Side-chain replacements in a minibinder against the acyl-CoA thioester hydrolase YbgC

The target was the acyl-CoA thioester hydrolase YbgC from Planctomycetota.

Target sequence: MPADTLLHYSHEFRVAYHQTDGQRRVHHSNYLNFFEDARVEMLRAGGVRYKDVEDSGRLLVVTEMNVQYHAAAEFDDWLRLDVVVTEIRKVRLRHHYDVFRDQTLIASADSTIACVGADGRPKKLPAKFLDLAAHLDQA

Starting minibinder sequence: MLEIRINRLIENGLLRVRIRRRGREVLRVYFLFDPALDGYRAAAAYYDGRPVPSKPFVPIRARTDEEIEAVAREIYEAARR

Backbone model:
Amino acid sequence: MPADTLLHYSHEFRVAYHQTDGQRRVHHSNYLNFFEDARVEMLRAGGVRYKDVEDSGRLLVVTEMNVQYHAAAEFDDWLRLDVVVTEIRKVRLRHHYDVFRDQTLIASADSTIACVGADGRPKKLPAKFLDLAAHLDQA
Amino acid sequence: MLEIRINRLIENGLLRVRIRRRGREVLRVYFLFDPALDGYRAAAAYYDGRPVPSKPFVPIRARTDEEIEAVAREIYEAARR
Repeated sequence: MPADTLLHYSHEFRVAYHQTDGQRRVHHSNYLNFFEDARVEMLRAGGVRYKDVEDSGRLLVVTEMNVQYHAAAEFDDWLRLDVVVTEIRKVRLRHHYDVFRDQTLIASADSTIACVGADGRPKKLPAKFLDLAAHLDQA
Repeated sequence: MLEIRINRLIENGLLRVRIRRRGREVLRVYFLFDPALDGYRAAAAYYDGRPVPSKPFVPIRARTDEEIEAVAREIYEAARR
């Protein structure tokens, strides 16, 4: 179901040369870019373009990111990044990320994202997310 | 007494396990299905609403509700220590 990809998405990609440092390891900062790419593609796979969210007057702003690095990744590695939506509130999302090379956990992370208007004040997430949240809030 | 509930958020994809004590959520764990292993792995975990490390439990595969509950209980007990 398309709504399922708004809860979980697997993003696969190959580490580019420019994403590594002089020791052929992915620089820790590039994981933030991997997480962002995964969120954008997650939305797209669920039928939501980030551009359309912005055109509706909504900005999705990262307010917190916690990353744990467990092993190194290198140029030309094929990585799988699993993204799970772990919280949907009226104006807030949380995601969890796990980055794998095969079965080796490379990195994990948790993020908090606020939905705001152009004035920086909280604004409700698109209806698609709020409808999904209503289905998930059963105790 | 702990109350444990499994919610299937995505059929053969994503589970959420909640553990409650006296009606209050004390643990919430998300499990992802791995079709290659025909089983679930732990992913995100929250203890009293705070993210807790799931790395020690990522290698564990669980196929049945009993096994999934057992993993969730282990995460709960580890988070309490």

All structures and binding outcomes described here came from computed models of the complex, and none was measured.

Trial 1 introduced p.Tyr46Glu into strand 4 of the binder and left predicted affinity essentially unchanged. The tyrosine had rested against target Thr86 and hydrogen-bonded to it, whereas glutamate only grazed target Arg94. Binder Arg28 also lost its bond to the Thr86 backbone. The contacts did not explain why these losses were tolerated. The starting design remained the reference, the best design so far and the basis of the next trial.

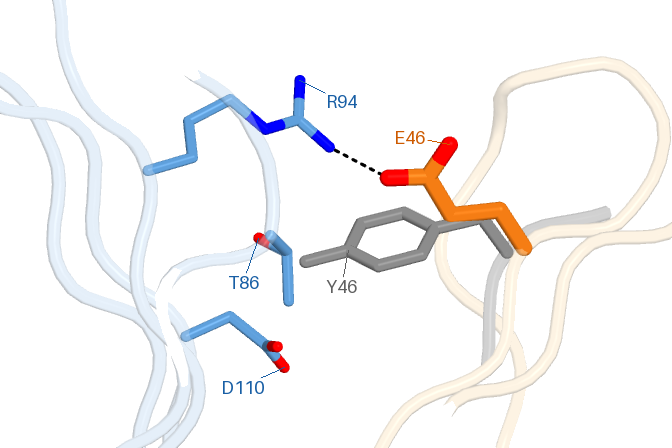
The p.Tyr46Glu site with target Thr86, Arg94 and Asp110, showing the old side chain in gray, the new one in orange and target residues in blue. The close-ups each come from a single predicted structure, whose polar contacts are dashed; the discussion ignores those that don't recur across predictions.

In trial 2, p.Ala43Ser, also in strand 4, was computed to be favorable. Alanine had made only marginal contact with target His96 and Asp98, while serine formed a hydrogen bond to Asp98. The hydroxyl probably helped by giving the carboxylate a partner while adding little bulk. This variant became the reference.

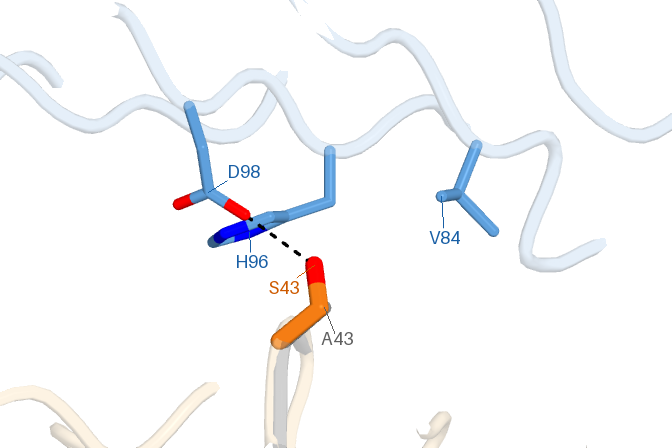
The p.Ala43Ser site with target Val84, His96 and Asp98.

The variant in trial 3, p.Asn7Glu + p.Leu9Phe + p.Lys55Arg, was predicted to bind more weakly and was discarded. In binder strand 1, Glu7 stayed against target Ala139, and Phe9 reached Ala139 as well as Leu136. Binder loop residue Lys55 had lain against target His70 and Leu105, but arginine merely brushed Leu105. Binder Leu14 also parted from target Val84, and binder Arg28 from the target Thr86 backbone. These losses may have outweighed the extra reach of phenylalanine.

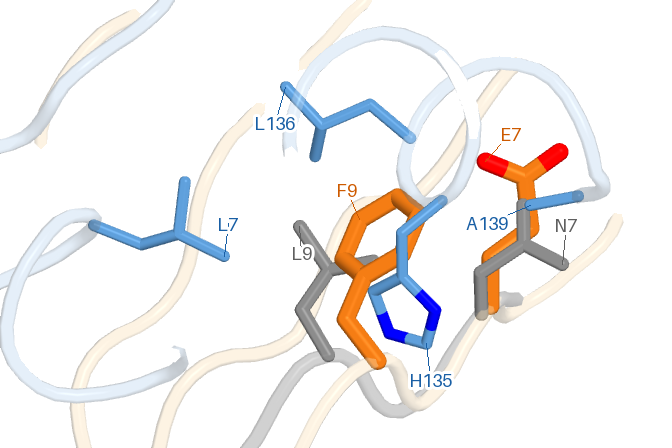
The p.Leu9Phe and p.Asn7Glu sites with target Leu7, His135, Leu136 and Ala139.

Trial 4 combined p.Tyr30Arg + p.Arg41Gln + p.Tyr46Ala, and predicted affinity was far lower. In the reference, which was retained, the tyrosines on strands 3 and 4 had together covered target Val84 and Thr86, and binder Arg41 had formed salt bridges with target Asp82 and Asp98. The variant could not be placed reliably on the target, so its contacts were unknown. Removing aromatic surface and charge pairing together was a plausible cause.

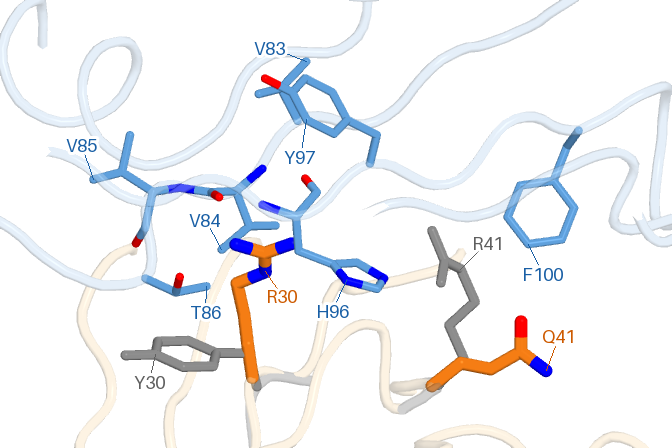
The p.Tyr30Arg and p.Arg41Gln replacements laid onto the reference pose, with target residues including Val84, Thr86, His96 and Phe100.

For p.Gly13Glu + p.Ala36Arg + p.Pro53Arg, in trial 5, the predicted effect was positive. Neither Gly13 in binder strand 2 nor Pro53 in a binder loop had made a lasting contact. Glu13 now lay against target His8 and hydrogen-bonded to it, while Arg53 stretched along target Asn66 and Gln68 and bonded to Asn66. Binder loop residue 36, formerly just touching target Gln103, now brought a positive charge near target Arg80. The added polar contacts presumably outweighed any repulsion, and all three replacements entered the reference.

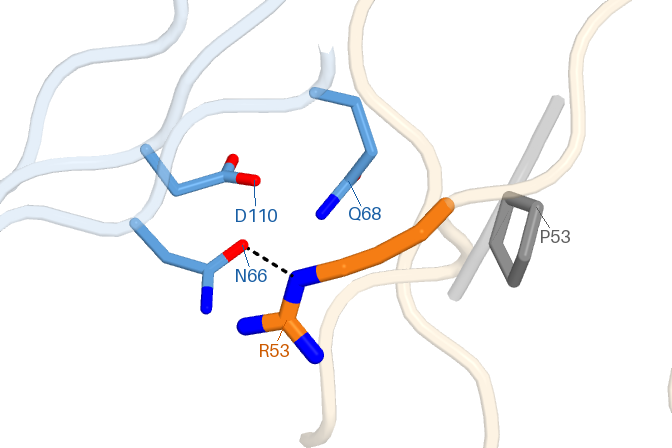
The p.Pro53Arg site with target Asn66, Gln68 and Asp110.

In trial 6, the design with p.Leu9Glu + p.Arg16Phe + p.Leu37Tyr + p.Arg41Asn was predicted to bind much worse and was dropped. No dependable binding arrangement emerged. Binder Leu9 and Leu37 had touched the target only lightly, but binder Arg16, in strand 2, had bonded to the target backbone at Leu136 and Gln138. Phenylalanine cannot donate such bonds, nor can asparagine reproduce the salt bridges of binder Arg41, so the lost arginines were the likelier causes.

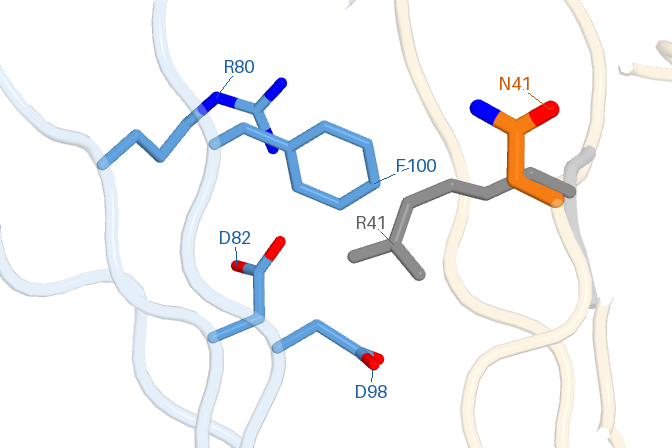
The p.Arg41Asn replacement laid onto the reference pose, with target Arg80, Asp82, Asp98 and Phe100.

Trial 7 tested p.Lys55Pro, which was computed to be unfavorable and was not kept. In the current reference, this loop lysine formed a hydrogen bond with target His96 and a salt bridge with Asp98, and lay against Leu105 and Ser108. Proline retained only a faint contact with Leu105, and binder Arg53 lost its bond to target Asn66. The site appeared to need the reach and charged amino group of lysine, although proline may also have reshaped the loop.

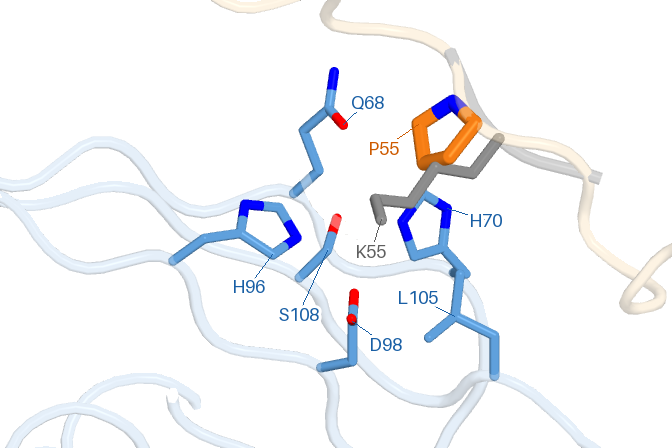
The p.Lys55Pro site with target residues including His96, Asp98, Leu105 and Ser108.

With p.Ala44Asn + p.Tyr46Leu + p.Pro51Lys in trial 8, the predicted effect was strongly negative, and the reference stood. In binder strand 4, Asn44 added a hydrogen bond to target His96, and in the loop Lys51 added a salt bridge to target Asp110. However, binder Leu46 lost hold of target Thr86, binder Arg53 left target Asn66, and binder Arg41 fitted less closely against target Asp98. Since Tyr46 had been replaced without penalty in trial 1, its removal alone seemed an insufficient explanation.

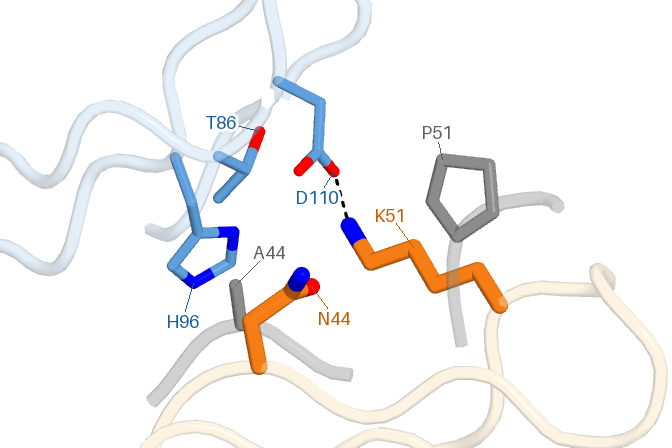
The p.Ala44Asn and p.Pro51Lys sites with target Thr86, His96 and Asp110.

Trial 9, p.Glu13Leu + p.Arg28Ser + p.Lys55Tyr + p.Pro59Gln, gave lower predicted affinity and was not carried forward. Leu13 still touched target His8 but could not hydrogen-bond to it, and Ser28 no longer reached the target Thr86 backbone. Tyr55 settled against target His70 without the lysine's bonds to His96 and Asp98, and binder Arg53 withdrew from target Asn66. New hydrogen bonds, including that from binder Gln59 to the target Gln103 backbone, apparently did not compensate.

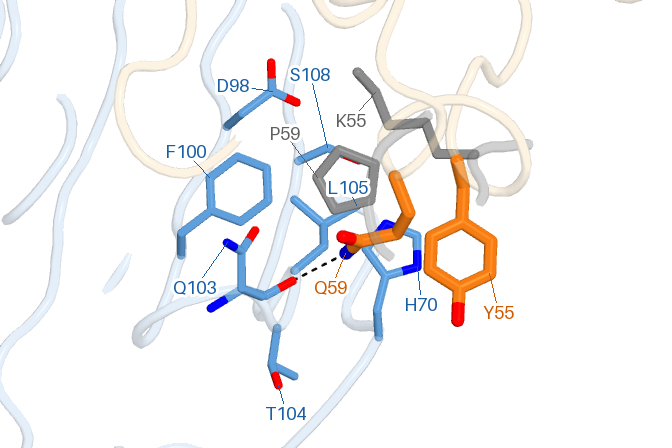
The p.Lys55Tyr and p.Pro59Gln sites with target residues including His70, Asp98, Phe100 and Gln103.

In trial 10, p.Leu27Ala was computed to be neutral, and the reference was unchanged. Neither side chain at this strand 3 position engaged the target consistently, which probably explained why shortening it mattered so little.

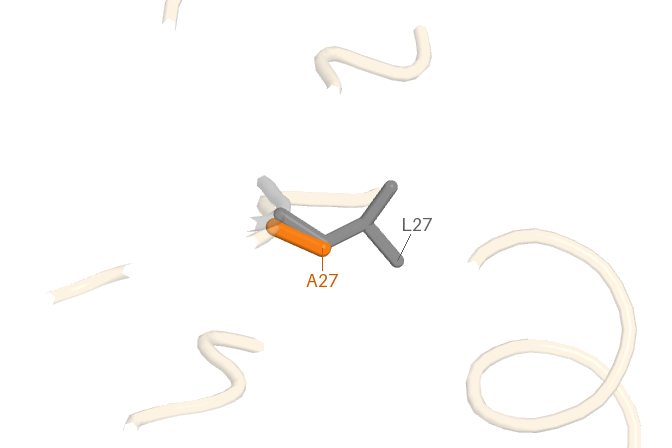
The p.Leu27Ala site, with no target residue near enough to be drawn.

Trial 11 introduced p.Arg5Met + p.Leu32Glu + p.Phe57Glu, and the variant was predicted to bind far more weakly. Binder Leu32, in strand 3, had nestled among target His8, Asp82 and Val84. Binder loop residue Phe57 had rested on target Thr104 and paired its backbone with Leu105, while binder Arg5 had only skimmed target Ala139. The variant's position on the target was uncertain, but exchanging nonpolar groups for carboxylates, especially beside Asp82, could have brought repulsion and a cost of shedding water. The replacements were discarded.

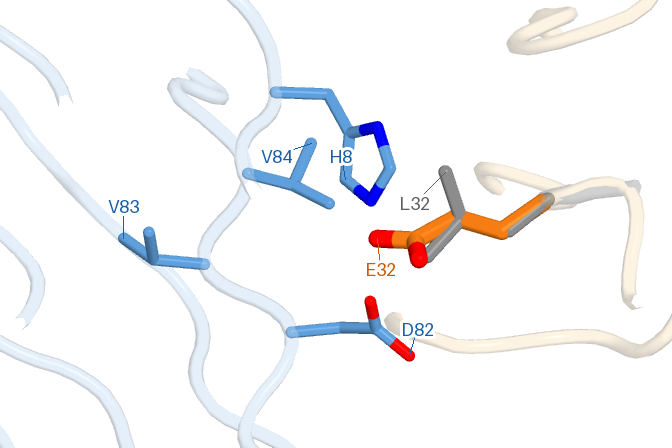
The p.Leu32Glu replacement laid onto the reference pose, with target His8, Asp82, Val83 and Val84.

In trial 12, p.Leu9Ile + p.Arg20His + p.Arg53Val + p.Val58Ala had a negative predicted effect and was set aside. Binder Arg20 and Val58 had been peripheral, and Ile9 fitted against target Leu136. The short, nonpolar Val53 lost the arginine's bond to target Asn66 and scarcely reached Gln68. This may have contributed, as may the separation of binder Leu14 and Tyr30 from target Leu7 and Val84, respectively, despite a new bond from binder Tyr46 to target Asp110.

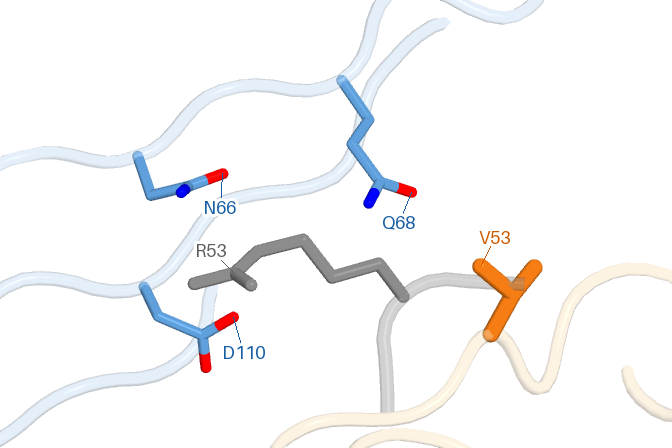
The p.Arg53Val site with target Asn66, Gln68 and Asp110.

The design in trial 13, p.Glu13Gly + p.Phe33Trp + p.Arg53Pro + p.Val58Ala, was predicted to bind worse and was not adopted. Restoring Gly13 and Pro53 removed their positions' contacts with target His8, Asn66 and Gln68, and neither Trp33 nor Ala58 engaged the target. Binder Lys55 also lost its bonds to target His96 and Asp98. The result was consistent with a contribution from Glu13 and Arg53, without isolating either.

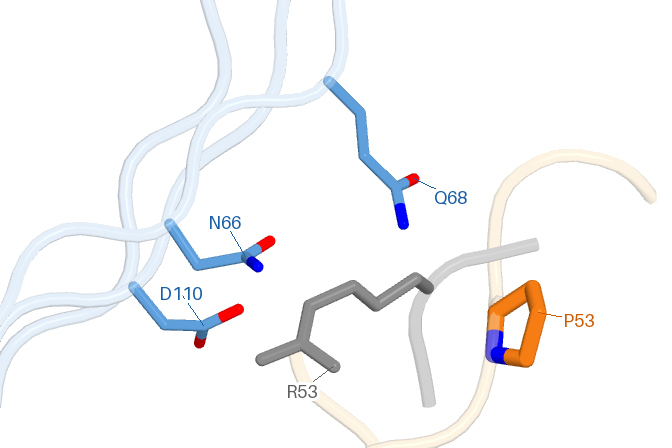
The p.Arg53Pro site with target Asn66, Gln68 and Asp110.

Trial 14 combined p.Leu9Val + p.Asp34Glu + p.Ser43Gln and was computed to be highly unfavorable, leaving the reference in place. Val9 remained marginal, and Glu34 in strand 3 preserved the salt bridge to target Arg80. Gln43, however, pressed against target Asp98 without the serine's hydrogen bond, and nearby binder Arg41 lost its salt bridge to target Asp82. Glutamine may have crowded a polar network that had accommodated both alanine and serine.

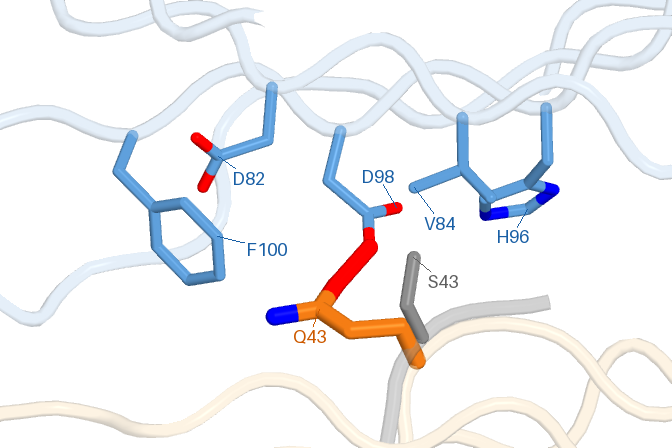
The p.Ser43Gln site with target Asp82, Val84, His96, Asp98 and Phe100.

In trial 15, the variant p.Asn7Ala + p.Tyr30Phe + p.Pro59Asn + p.Ala78Glu was predicted to bind more tightly and became the reference. Phe30 gave up the tyrosine's bond to the target Thr86 backbone but covered Leu136 as well as Val84 and Thr86, a largely nonpolar patch likely to suit a plain aromatic ring. Ala7 traded a bond to the target Ala139 backbone for contact with Gln138, and Asn59 exchanged contact with target Phe100 for a bond to the Gln103 backbone. Binder Leu9 and Arg36 gained hydrogen bonds to target His135 and Asp102, respectively. Glu78, in the binder helix, made no stable contact. No single replacement could be credited.

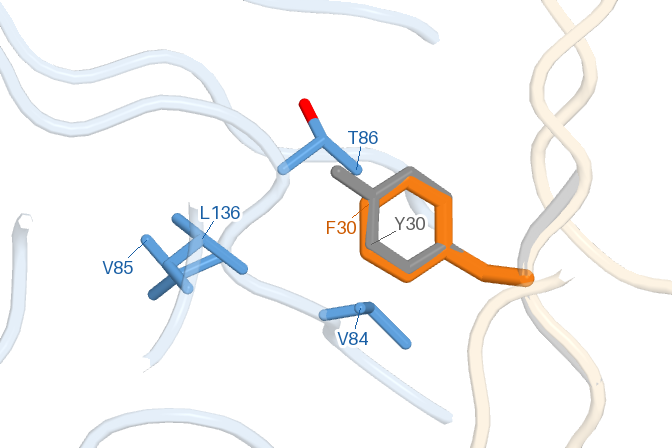
The p.Tyr30Phe site with target Val84, Val85, Thr86 and Leu136.

Trial 16 placed p.Arg18Lys in strand 2, and predicted affinity was about the same. Lysine kept the bond to the target Gln138 backbone and also bonded to that of Asp137, while binder Arg28 gained a salt bridge to target Asp137. Either basic side chain seemed adequate here, and the extra contacts brought no evident benefit. The reference kept Arg18.

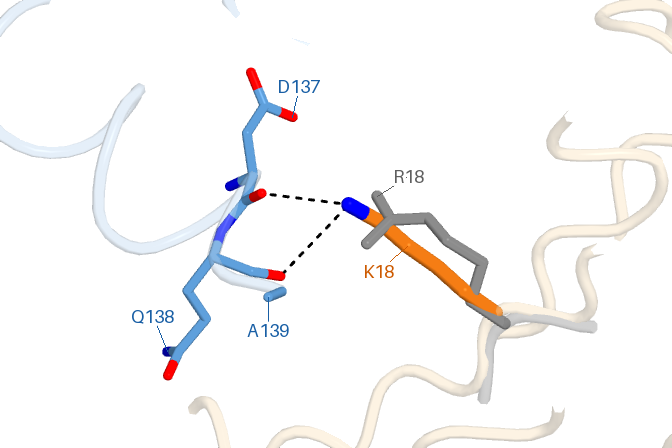
The p.Arg18Lys site with target Asp137, Gln138 and Ala139.

In trial 17, p.Leu32Arg + p.Arg53Val + p.Asn59Val gave much lower predicted affinity and was rejected. Arg32 formed hydrogen bonds with target His8 and Ser10 and a salt bridge with Asp82, but the valines lost the bonds to target Asn66 and Gln103, and binder strand 1 loosened from target Gln138. Confining a large charged group beside target Val84 may have cost more than its new bonds returned, although the accompanying replacements prevented a firm conclusion.

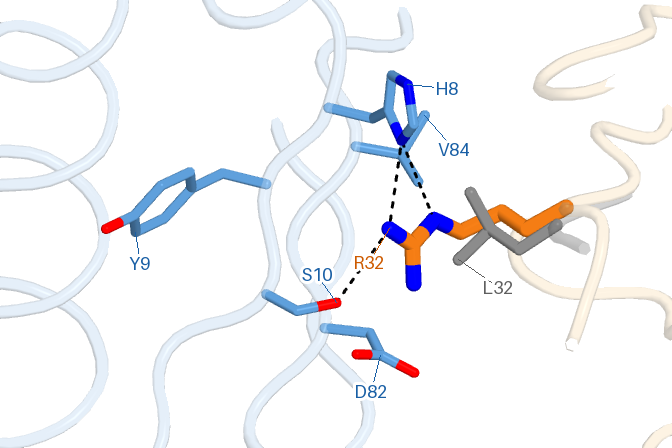
The p.Leu32Arg site with target His8, Tyr9, Ser10, Asp82 and Val84.

The best design overall was that of trial 15, which was predicted to bind far better than the starting minibinder. It carried p.Asn7Ala + p.Gly13Glu + p.Tyr30Phe + p.Ala36Arg + p.Ala43Ser + p.Pro53Arg + p.Pro59Asn + p.Ala78Glu.

Final sequence: MLEIRIARLIENELLRVRIRRRGREVLRVFFLFDPRLDGYRASAAYYDGRPVRSKPFVNIRARTDEEIEAVAREIYEEARR

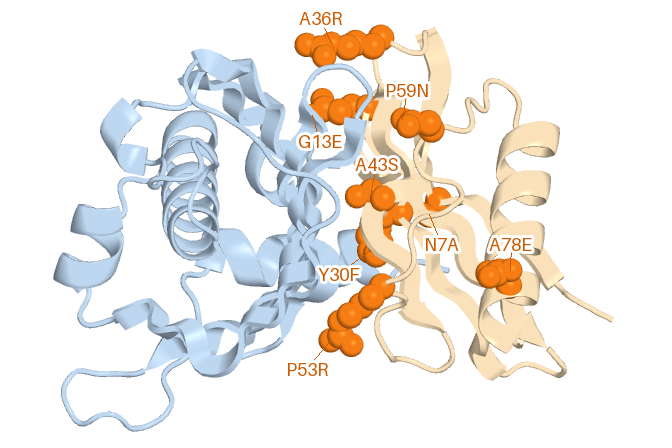
The whole final complex, with the target in pale blue, the binder in pale orange and side chains that differ from the start as orange spheres.

Taken together, the predictions favored a nonpolar center bordered by polar side chains of suitable length. At the center, an aromatic ring at binder position 30 and leucine at 32 covered the region around target Val84. Beside them, binder Arg41, a small hydroxyl at 43 and Lys55 served the acidic patch of target Asp82 and Asp98, with Ser43 and Lys55 directly supported by single replacements. At the edges, combined replacements pointed to binder Glu13 for target His8, binder Arg53 for target Asn66 and Gln68, and binder Asn59 for the target Gln103 backbone. Basic hydrogen-bond donors at binder positions 16 and 18 held the target's C-terminal backbone.

The predictions disfavored designs with a charge of either sign at binder position 32, a neutral amide at 41, a longer side chain at 43, a short nonpolar residue at 53, or any tested substitute for Lys55, although most of this evidence came from combinations. They favored adding polar contacts where the existing network stayed largely intact, since even new salt bridges did not rescue designs that lost established contacts elsewhere.